A nanobody against a Halogeometricum DUF7344 protein

The target is a DUF7344 domain-containing protein from an unclassified Halogeometricum, or possibly one domain of it: MTDSRPEQTSAPPSESGSALDSPPQDACYDVLADRRRRYAVESLGECQTPMAVADLADEVAAREHAAPLADVSDEERERVLISLHHLHLPKLADWEVVEYARERGNVSLTPEGERVRAFLDDVTDVLL

The starting binder is a 112-residue nanobody: EVQLVESGGGLVQAGGSLRLSCVASGITLANNLLAWYRQPPGNERDWVATIEGDDSNEADSVKGRFTVSRDNAKNTLYLQMNSLEPEDTATYYCWDFDNSIWGQGTLVTVSS

Here is the predicted structure of the unmutated complex.
Amino acid sequence: MTDSRPEQTSAPPSESGSALDSPPQDACYDVLADRRRRYAVESLGECQTPMAVADLADEVAAREHAAPLADVSDEERERVLISLHHLHLPKLADWEVVEYARERGNVSLTPEGERVRAFLDDVTDVLL
Amino acid sequence: EVQLVESGGGLVQAGGSLRLSCVASGITLANNLLAWYRQPPGNERDWVATIEGDDSNEADSVKGRFTVSRDNAKNTLYLQMNSLEPEDTATYYCWDFDNSIWGQGTLVTVSS
């Protein structure tokens, strides 16, 4: 009796349809829709190794304030960190833009994330 | 005074639903980074859900069953809890990161 089905992929990776399987262009729009997500992707593109989330939060906070990190309060830096950890990095990971190692607190761009970043750079240069 | 007050807790059968409310006074919740946490009996406080603007996320253990939301007109944060399990038994707290304040908590007991 060997009827155990090989459930290697969990039958449907997505039961809600293909919204999360949208083309890379849709991920670009989702990233563009939020300033903090844009800054996170931009900052990750400037570092080629896994980046500590705390360091990413500092880069994002400095960008949001258009100021050196020394001029950003510790409270604001921590708020950005929590927002990235709870909201934005999980979303970017779901969109396959980043790989987010939650337990280590490290994040890096995927190859798709590099394409998204390049697109955002082009759009930002044209619109600014 | 600045306060967060949770309500809506109680005793519910497994598989049931509850809606928790966190009403703020003395501050405005709109655009704040807000969260629900819970503390099971004898355990540490665990993250449940977070919302900021139009973005929200729930912990993996409750995803698909719990939904965080906010009504700016009522200055209220909500947690809709469906398909409750005994493991969801805890005191639930709201937290406002922008003002660094906790509510007093509301107890949820899920009986099998």

Residues are numbered sequentially along each chain, with no antibody numbering scheme. All structures and binding effects here are computed, not measured.

The site is mostly helical. Along one stretch of the target, the nonpolar I82 and L87 lie among S83, H86 and H88, with charged residues such as E78, R79 and K91 to either side. An earlier segment adds R36, R37 and the loop residue D34.

In the starting binder, L33 of CDR1 rests against the target's R79, I82 and S83, while framework residue W47 lies against H86. From CDR2, T50 and N57 hydrogen-bond to the target's H86, E52 pairs with R36, and D55 pairs with R37 and K91. From CDR3, F97 meets the target's I82 and D98 forms a salt bridge with R79. Each mutant is compared with its parent, the best design up to that point.

Mutant 1. The predicted consequence of A30E is preserved binding. Neither the alanine nor the glutamate at this CDR1 position makes a lasting contact with the target. The added charge probably stays in water, where it costs little and earns little. The starting design remains the parent.

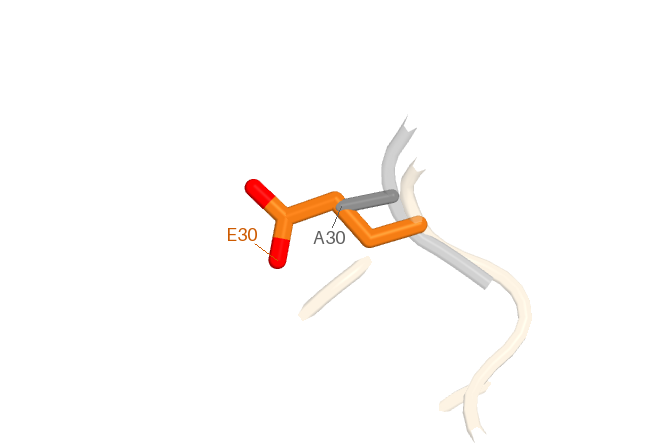
A30E is shown with the old side chain in gray and the new one in orange; target residues, blue in the close-ups, are too distant to be drawn here. Here and below, any dashes link polar atoms that lie close in one sampled model; the description keeps to bonds found in a majority of the models.

Mutant 2. Introducing L33F, E52D and D98I into the binder greatly decreases its predicted affinity. The mutant cannot be placed reliably on the target, so only the parent's contacts offer clues. Phenylalanine may crowd the space that L33 fills against the target's R79, I82 and S83. Aspartate keeps the charge of E52 but is one carbon shorter, and may fall short of the salt bridge to R36 and the hydrogen bond to S83. Isoleucine cannot reproduce the ion pair between D98 and the target's R79. Any of these could be responsible, and none is kept.

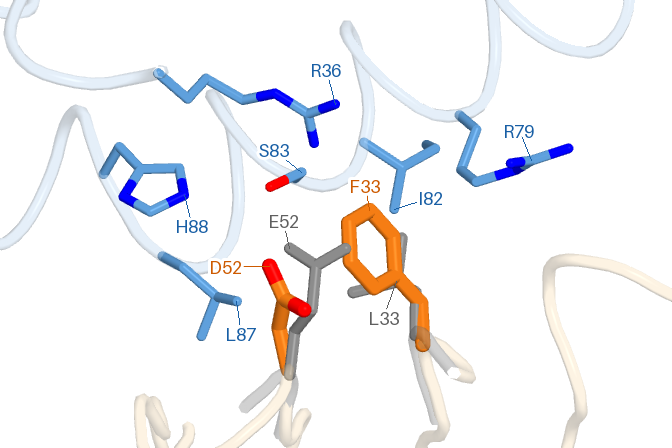
L33F and E52D are laid onto the parent's pose beside target residues R36, R79, I82 and S83.

Mutant 3. The variant combining D55N, S56T and F97L is expected to bind more strongly than the parent. In CDR2, D55 forms salt bridges with the target's R37 and K91 but also sits near the like-charged D34. Neutral N55 hydrogen-bonds to both D34 and R37 and lies against L87 and K91, plausibly turning a repulsion into a useful contact. Binder position 56 only grazes L87 and K91, before and after. In CDR3, L97 keeps the contact with the target's I82 and adds R79, while binder D98 stops resting against that arginine. This mutant alone cannot show which substitution matters, and all three pass into the new parent.

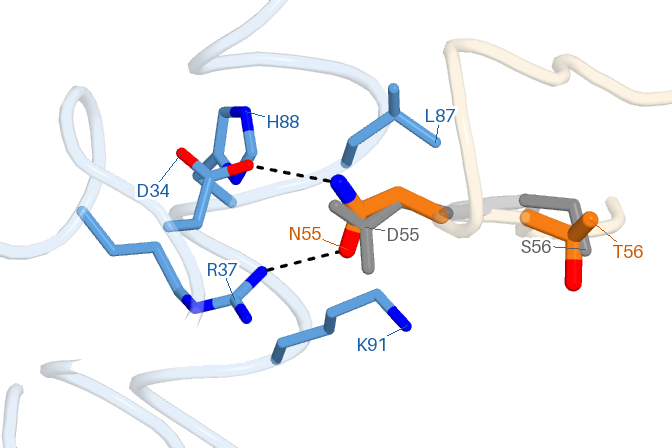
D55N and S56T appear with target residues D34, R37, L87, H88 and K91.

Mutant 4. Introduced into this binder, S100K is a neutral change for predicted binding. The CDR3 serine has no stable contact with the target, and the longer lysine just brushes the target's E75 and E78. The charges are complementary, but no salt bridge forms, and such a loose approach probably contributes little. The parent keeps S100.

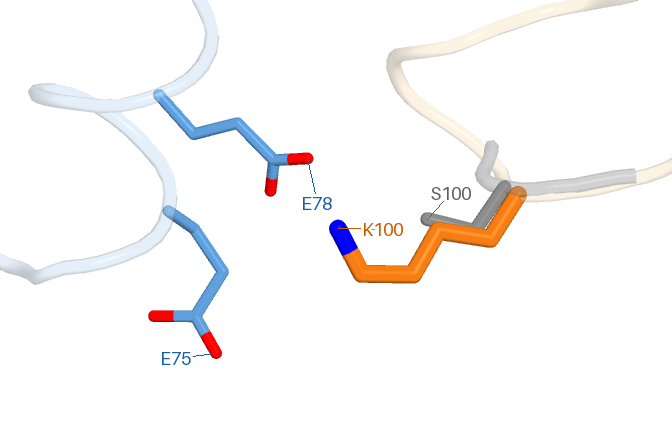
S100K is shown with target residues E75 and E78.

Mutant 5. If N57D is tested, it is predicted to come out far behind the parent. In CDR2, N57 hydrogen-bonds to the backbone of the target's H86 and leans on L87, whereas the mutant has no dependable binding geometry. Aspartate has almost the same shape as asparagine, but it lacks the amide hydrogen-bond donor and carries a charge. That charge may be costly beside a backbone carbonyl and a leucine. The substitution is dropped.

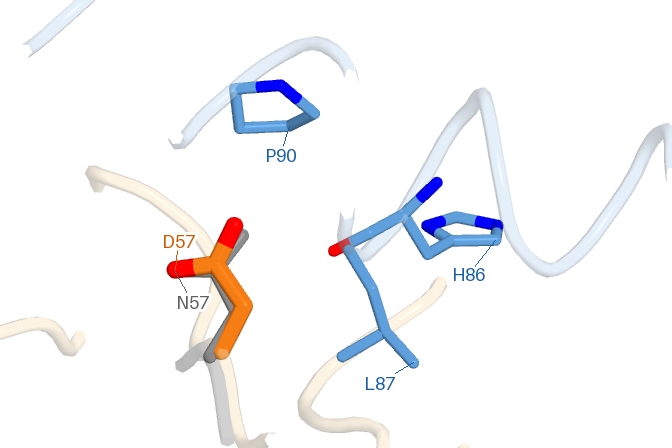
N57D is shown near target residues H86, L87 and P90.

Mutant 6. N55Y is worth a look, because it severely impairs modelled binding. The parent's asparagine fits against the target's L87 and K91 while hydrogen-bonding to D34 and R37. No credible complex emerges with tyrosine, whose ring is probably too bulky for this spot. N55 stays.

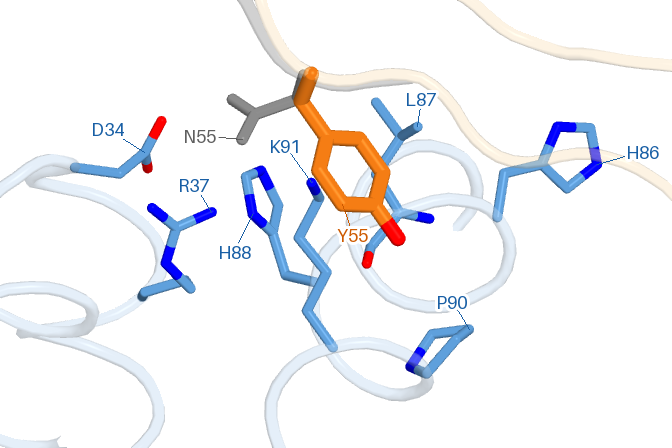
N55Y is overlaid on the parent's pose among target residues including D34, R37, L87, H88 and K91.

Mutant 7. The computed consequence of T50P, T56S and L97M is much weaker binding. In CDR2, P50 still sits against the target's H86 and L87, but the threonine's hydrogen bond to H86 is gone. S56 gains a backbone hydrogen bond with the target's K91, and M97 reaches E78 as well as R79 and I82, while binder N55 loses touch with L87. Proline is a reasonable suspect, since it removes a hydroxyl and can distort a β-strand, but its effect is not isolated. The parent is unchanged.

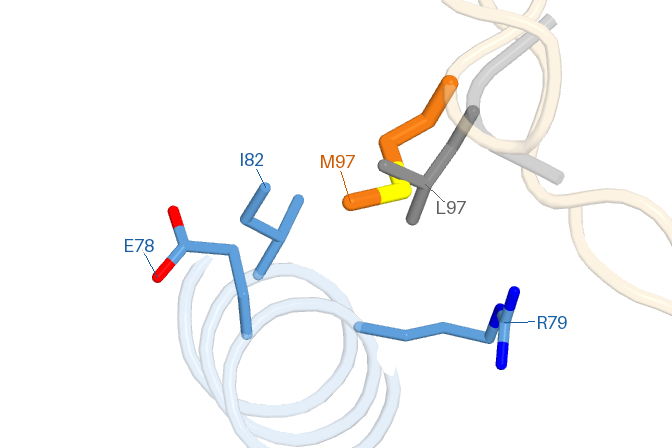
L97M appears with target residues E78, R79 and I82.

Mutant 8. Introducing N55S into the binder decreases its predicted affinity. Serine retains contact with the target's L87 but gives up K91 and the hydrogen bonds to D34 and R37. Being small and polar is apparently not enough here: the side chain seems to need the reach of the amide and its separate donor and acceptor groups. The parent keeps its asparagine.

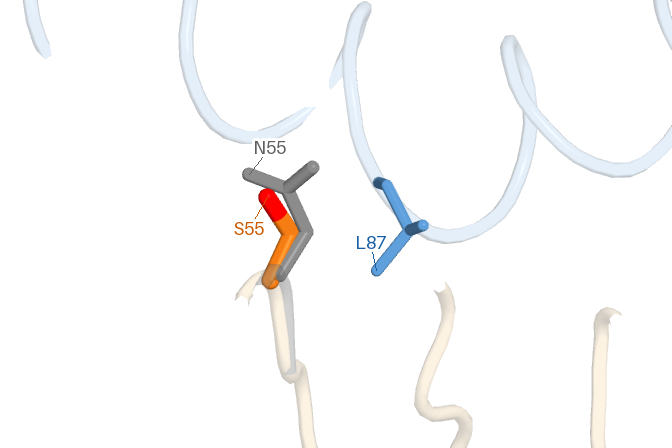
N55S is shown beside target residue L87, with the parent laid onto the mutant's pose.

Mutant 9. The N55K variant is expected to bind far more weakly than the parent. It finds no well-defined position on the target, so its contacts are unknown. Lysine could in principle pair with the target's D34, but it would also bring a long, positive side chain close to R37 and K91. Both its size and its charge may work against it, and it is not carried forward.

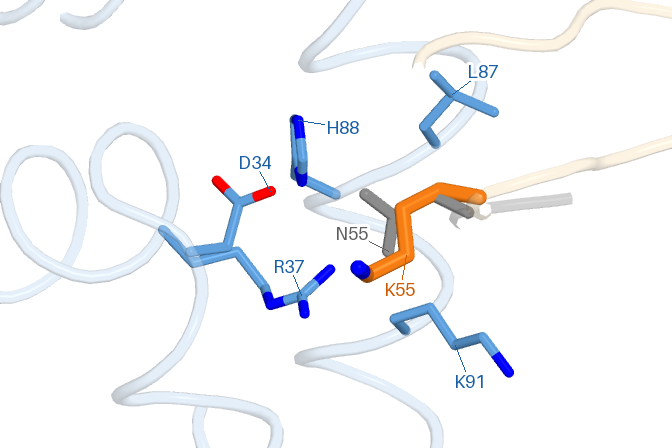
N55K is shown with target residues D34, R37, L87, H88 and K91.

Mutant 10. Introduced into this binder, N57G is a predicted improvement for binding. Glycine gives up the hydrogen bond to the backbone of the target's H86 and only skims H86 and L87. The binder also shifts, so that its framework residue K63 forms a salt bridge with the target's D94, while its E52 loses the hydrogen bond to S83. The local contacts do not explain the gain. Removing the side chain, or freeing the backbone, may let the whole binder settle more favorably, which aspartate would not do. This mutant becomes the parent.

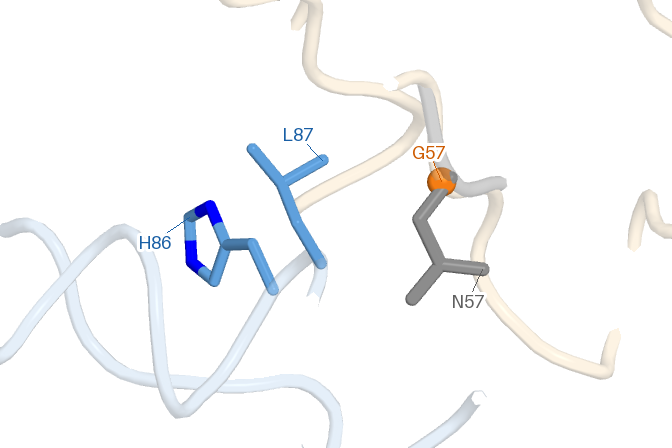
N57G is shown beside target residues H86 and L87, with the parent laid onto the mutant's pose.

Mutant 11. If D98E is tested, it is predicted to come out about level with the parent. The longer CDR3 side chain keeps the salt bridge to the target's R79 and also lies against it. However, the binder moves, and its E52 loses the salt bridge it makes to R79 in the parent. Gain and loss may roughly cancel, and D98 is retained.

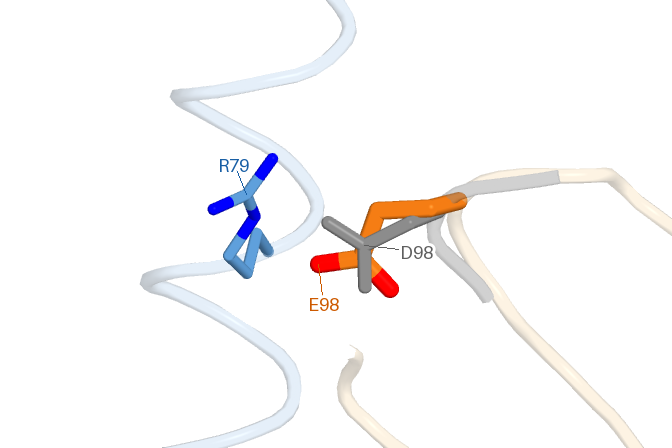
D98E appears with target residue R79.

Mutant 12. The combination of N32S, N55D and L97H is worth a look, because it impairs predicted binding. Position 32 in CDR1 makes only glancing contact with the target's R79 either way, and H97 meets R79 and I82 as leucine does. D55 trades the hydrogen bonds to the target's D34 and R37 for a salt bridge with R37 and a like-charge approach to D34, and it rests on K91 instead of L87 and H88. The binder shifts, bringing its L33 against R79. Repulsion from D34 is a plausible cause, though the other substitutions may contribute. None is kept.

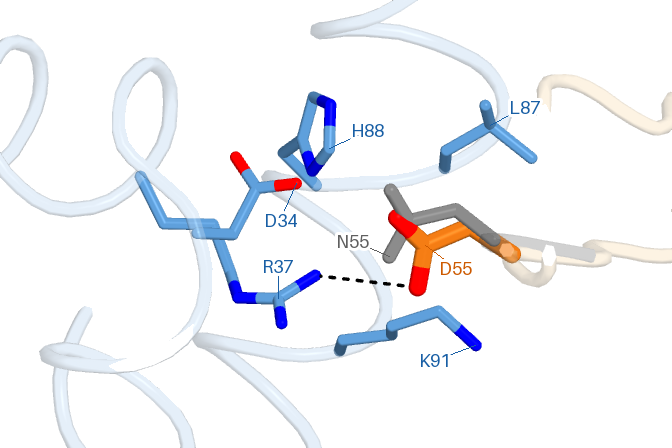
N55D, one of this mutant's substitutions, is shown with target residues D34, R37, L87, H88 and K91.

Mutant 13. The predicted consequence of N55D alone is weakened binding. Aspartate again forms a salt bridge with the target's R37 and again sits near D34, keeping contact with L87 and exchanging H88 for K91. A salt bridge is evidently no guarantee of a gain when a like charge lies next door. This isolated reversal suggests that D55N helps in mutant 3, and that N55D accounts for at least part of the loss in mutant 12. The parent stands.

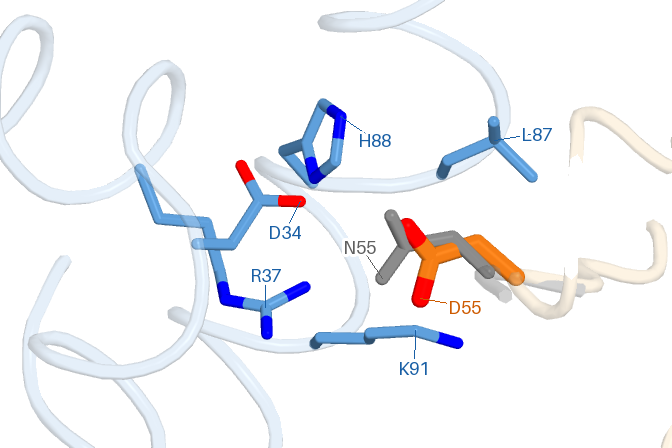
The single substitution N55D is shown among target residues D34, R37, L87, H88 and K91.

Mutant 14. Introducing L97F into the binder increases its predicted affinity. Leucine contacts the target's R79 and I82, and the restored phenylalanine extends to E78 as well. The binder shifts, and its L33 comes to rest against R79. Methionine reaches the same target residues in mutant 7, but the accompanying substitutions obscure its value, as they do for histidine in mutant 12. The broad nonpolar ring probably covers this helix face better than leucine does, so F97L may be merely a passenger in mutant 3. F97 is carried into the new parent.

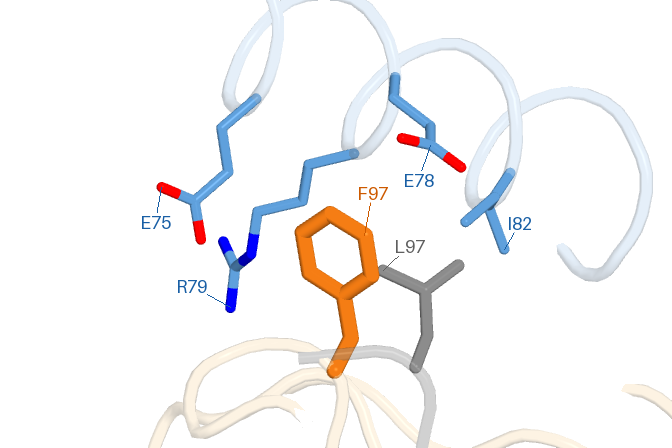
L97F appears with target residues E75, E78, R79 and I82.

Mutant 15. Made from this parent, the N55Y variant is expected to show far weaker binding. N55 now hydrogen-bonds to the target's D34, R37 and K91 and nestles against L87 and H88. As in mutant 6, tyrosine yields no trustworthy complex, which suggests that the changes at binder positions 57 and 97 have opened no room for a ring. N55 is kept.

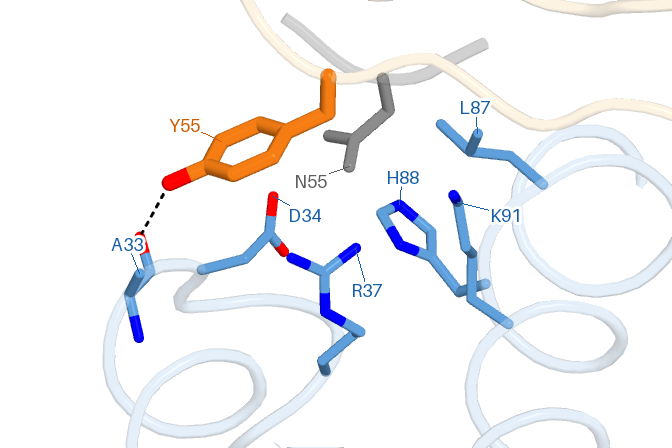
N55Y is shown with target residues A33, D34, R37, L87, H88 and K91.

Mutant 16. Introduced into this binder, T50R is a large setback for predicted binding. T50 hydrogen-bonds to the target's H86 and fits against H86 and L87, while the arginine mutant has no reliable placement. A long, charged side chain probably cannot be accommodated in so close a contact. Together with the proline in mutant 7, this hints that the compact, hydroxyl-bearing threonine is hard to replace. The substitution is discarded.

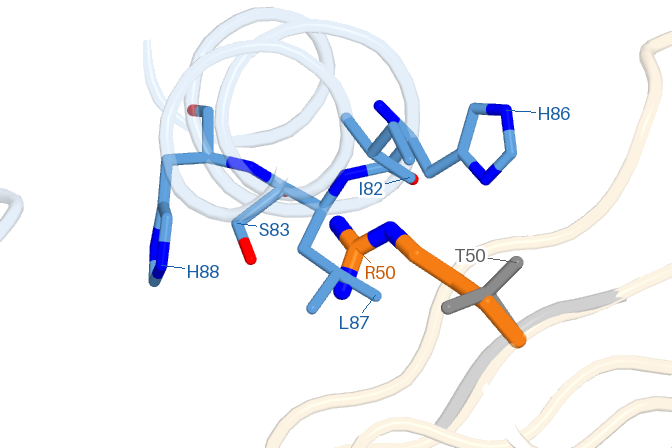
T50R is laid onto the parent's pose beside target residues I82, S83, H86, L87 and H88.

The best design overall is mutant 14, which differs from the start by D55N, S56T and N57G and is predicted to bind far better, with a confidently modelled interface: EVQLVESGGGLVQAGGSLRLSCVASGITLANNLLAWYRQPPGNERDWVATIEGDNTGEADSVKGRFTVSRDNAKNTLYLQMNSLEPEDTATYYCWDFDNSIWGQGTLVTVSS

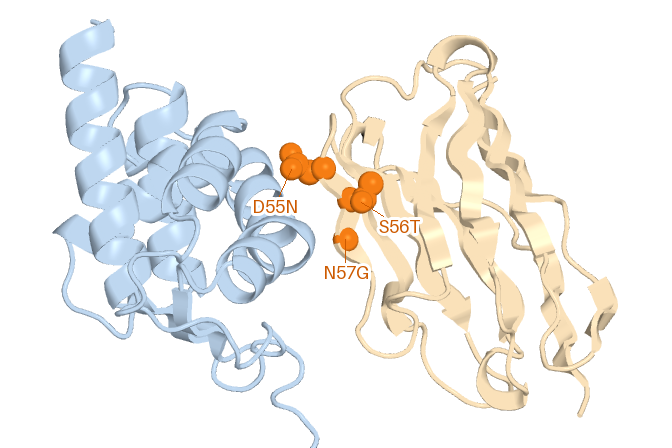
The whole final complex shows the target in pale blue and the binder in pale orange, with side chains that differ from the start as orange spheres.

The predictions favor a binder that covers the target's I82, H86 and L87 and matches the charges around them. On one side, binder L33, W95 and F97 gather on I82, with phenylalanine preferred to leucine at position 97. On the other, binder W47 and T50 both touch and hydrogen-bond to H86. Binder E52 pairs with the target's R36 and R79, D98 with R79, and K63 with D94. Either acidic residue serves at position 98.

The clearest preference is at binder position 55, where the target presents D34, R37 and K91 together. The predictions favor asparagine, a compact neutral amide that can hydrogen-bond to charges of either sign. Serine and aspartate fare worse, and lysine and tyrosine far worse. At position 57 they favor glycine and strongly disfavor aspartate, while the contribution of T56 is never isolated. They also argue against arginine at position 50, against the combination containing T50P, and against making L33F, E52D and D98I together. Charges added at the margins, at binder positions 30 and 100, bring no predicted benefit.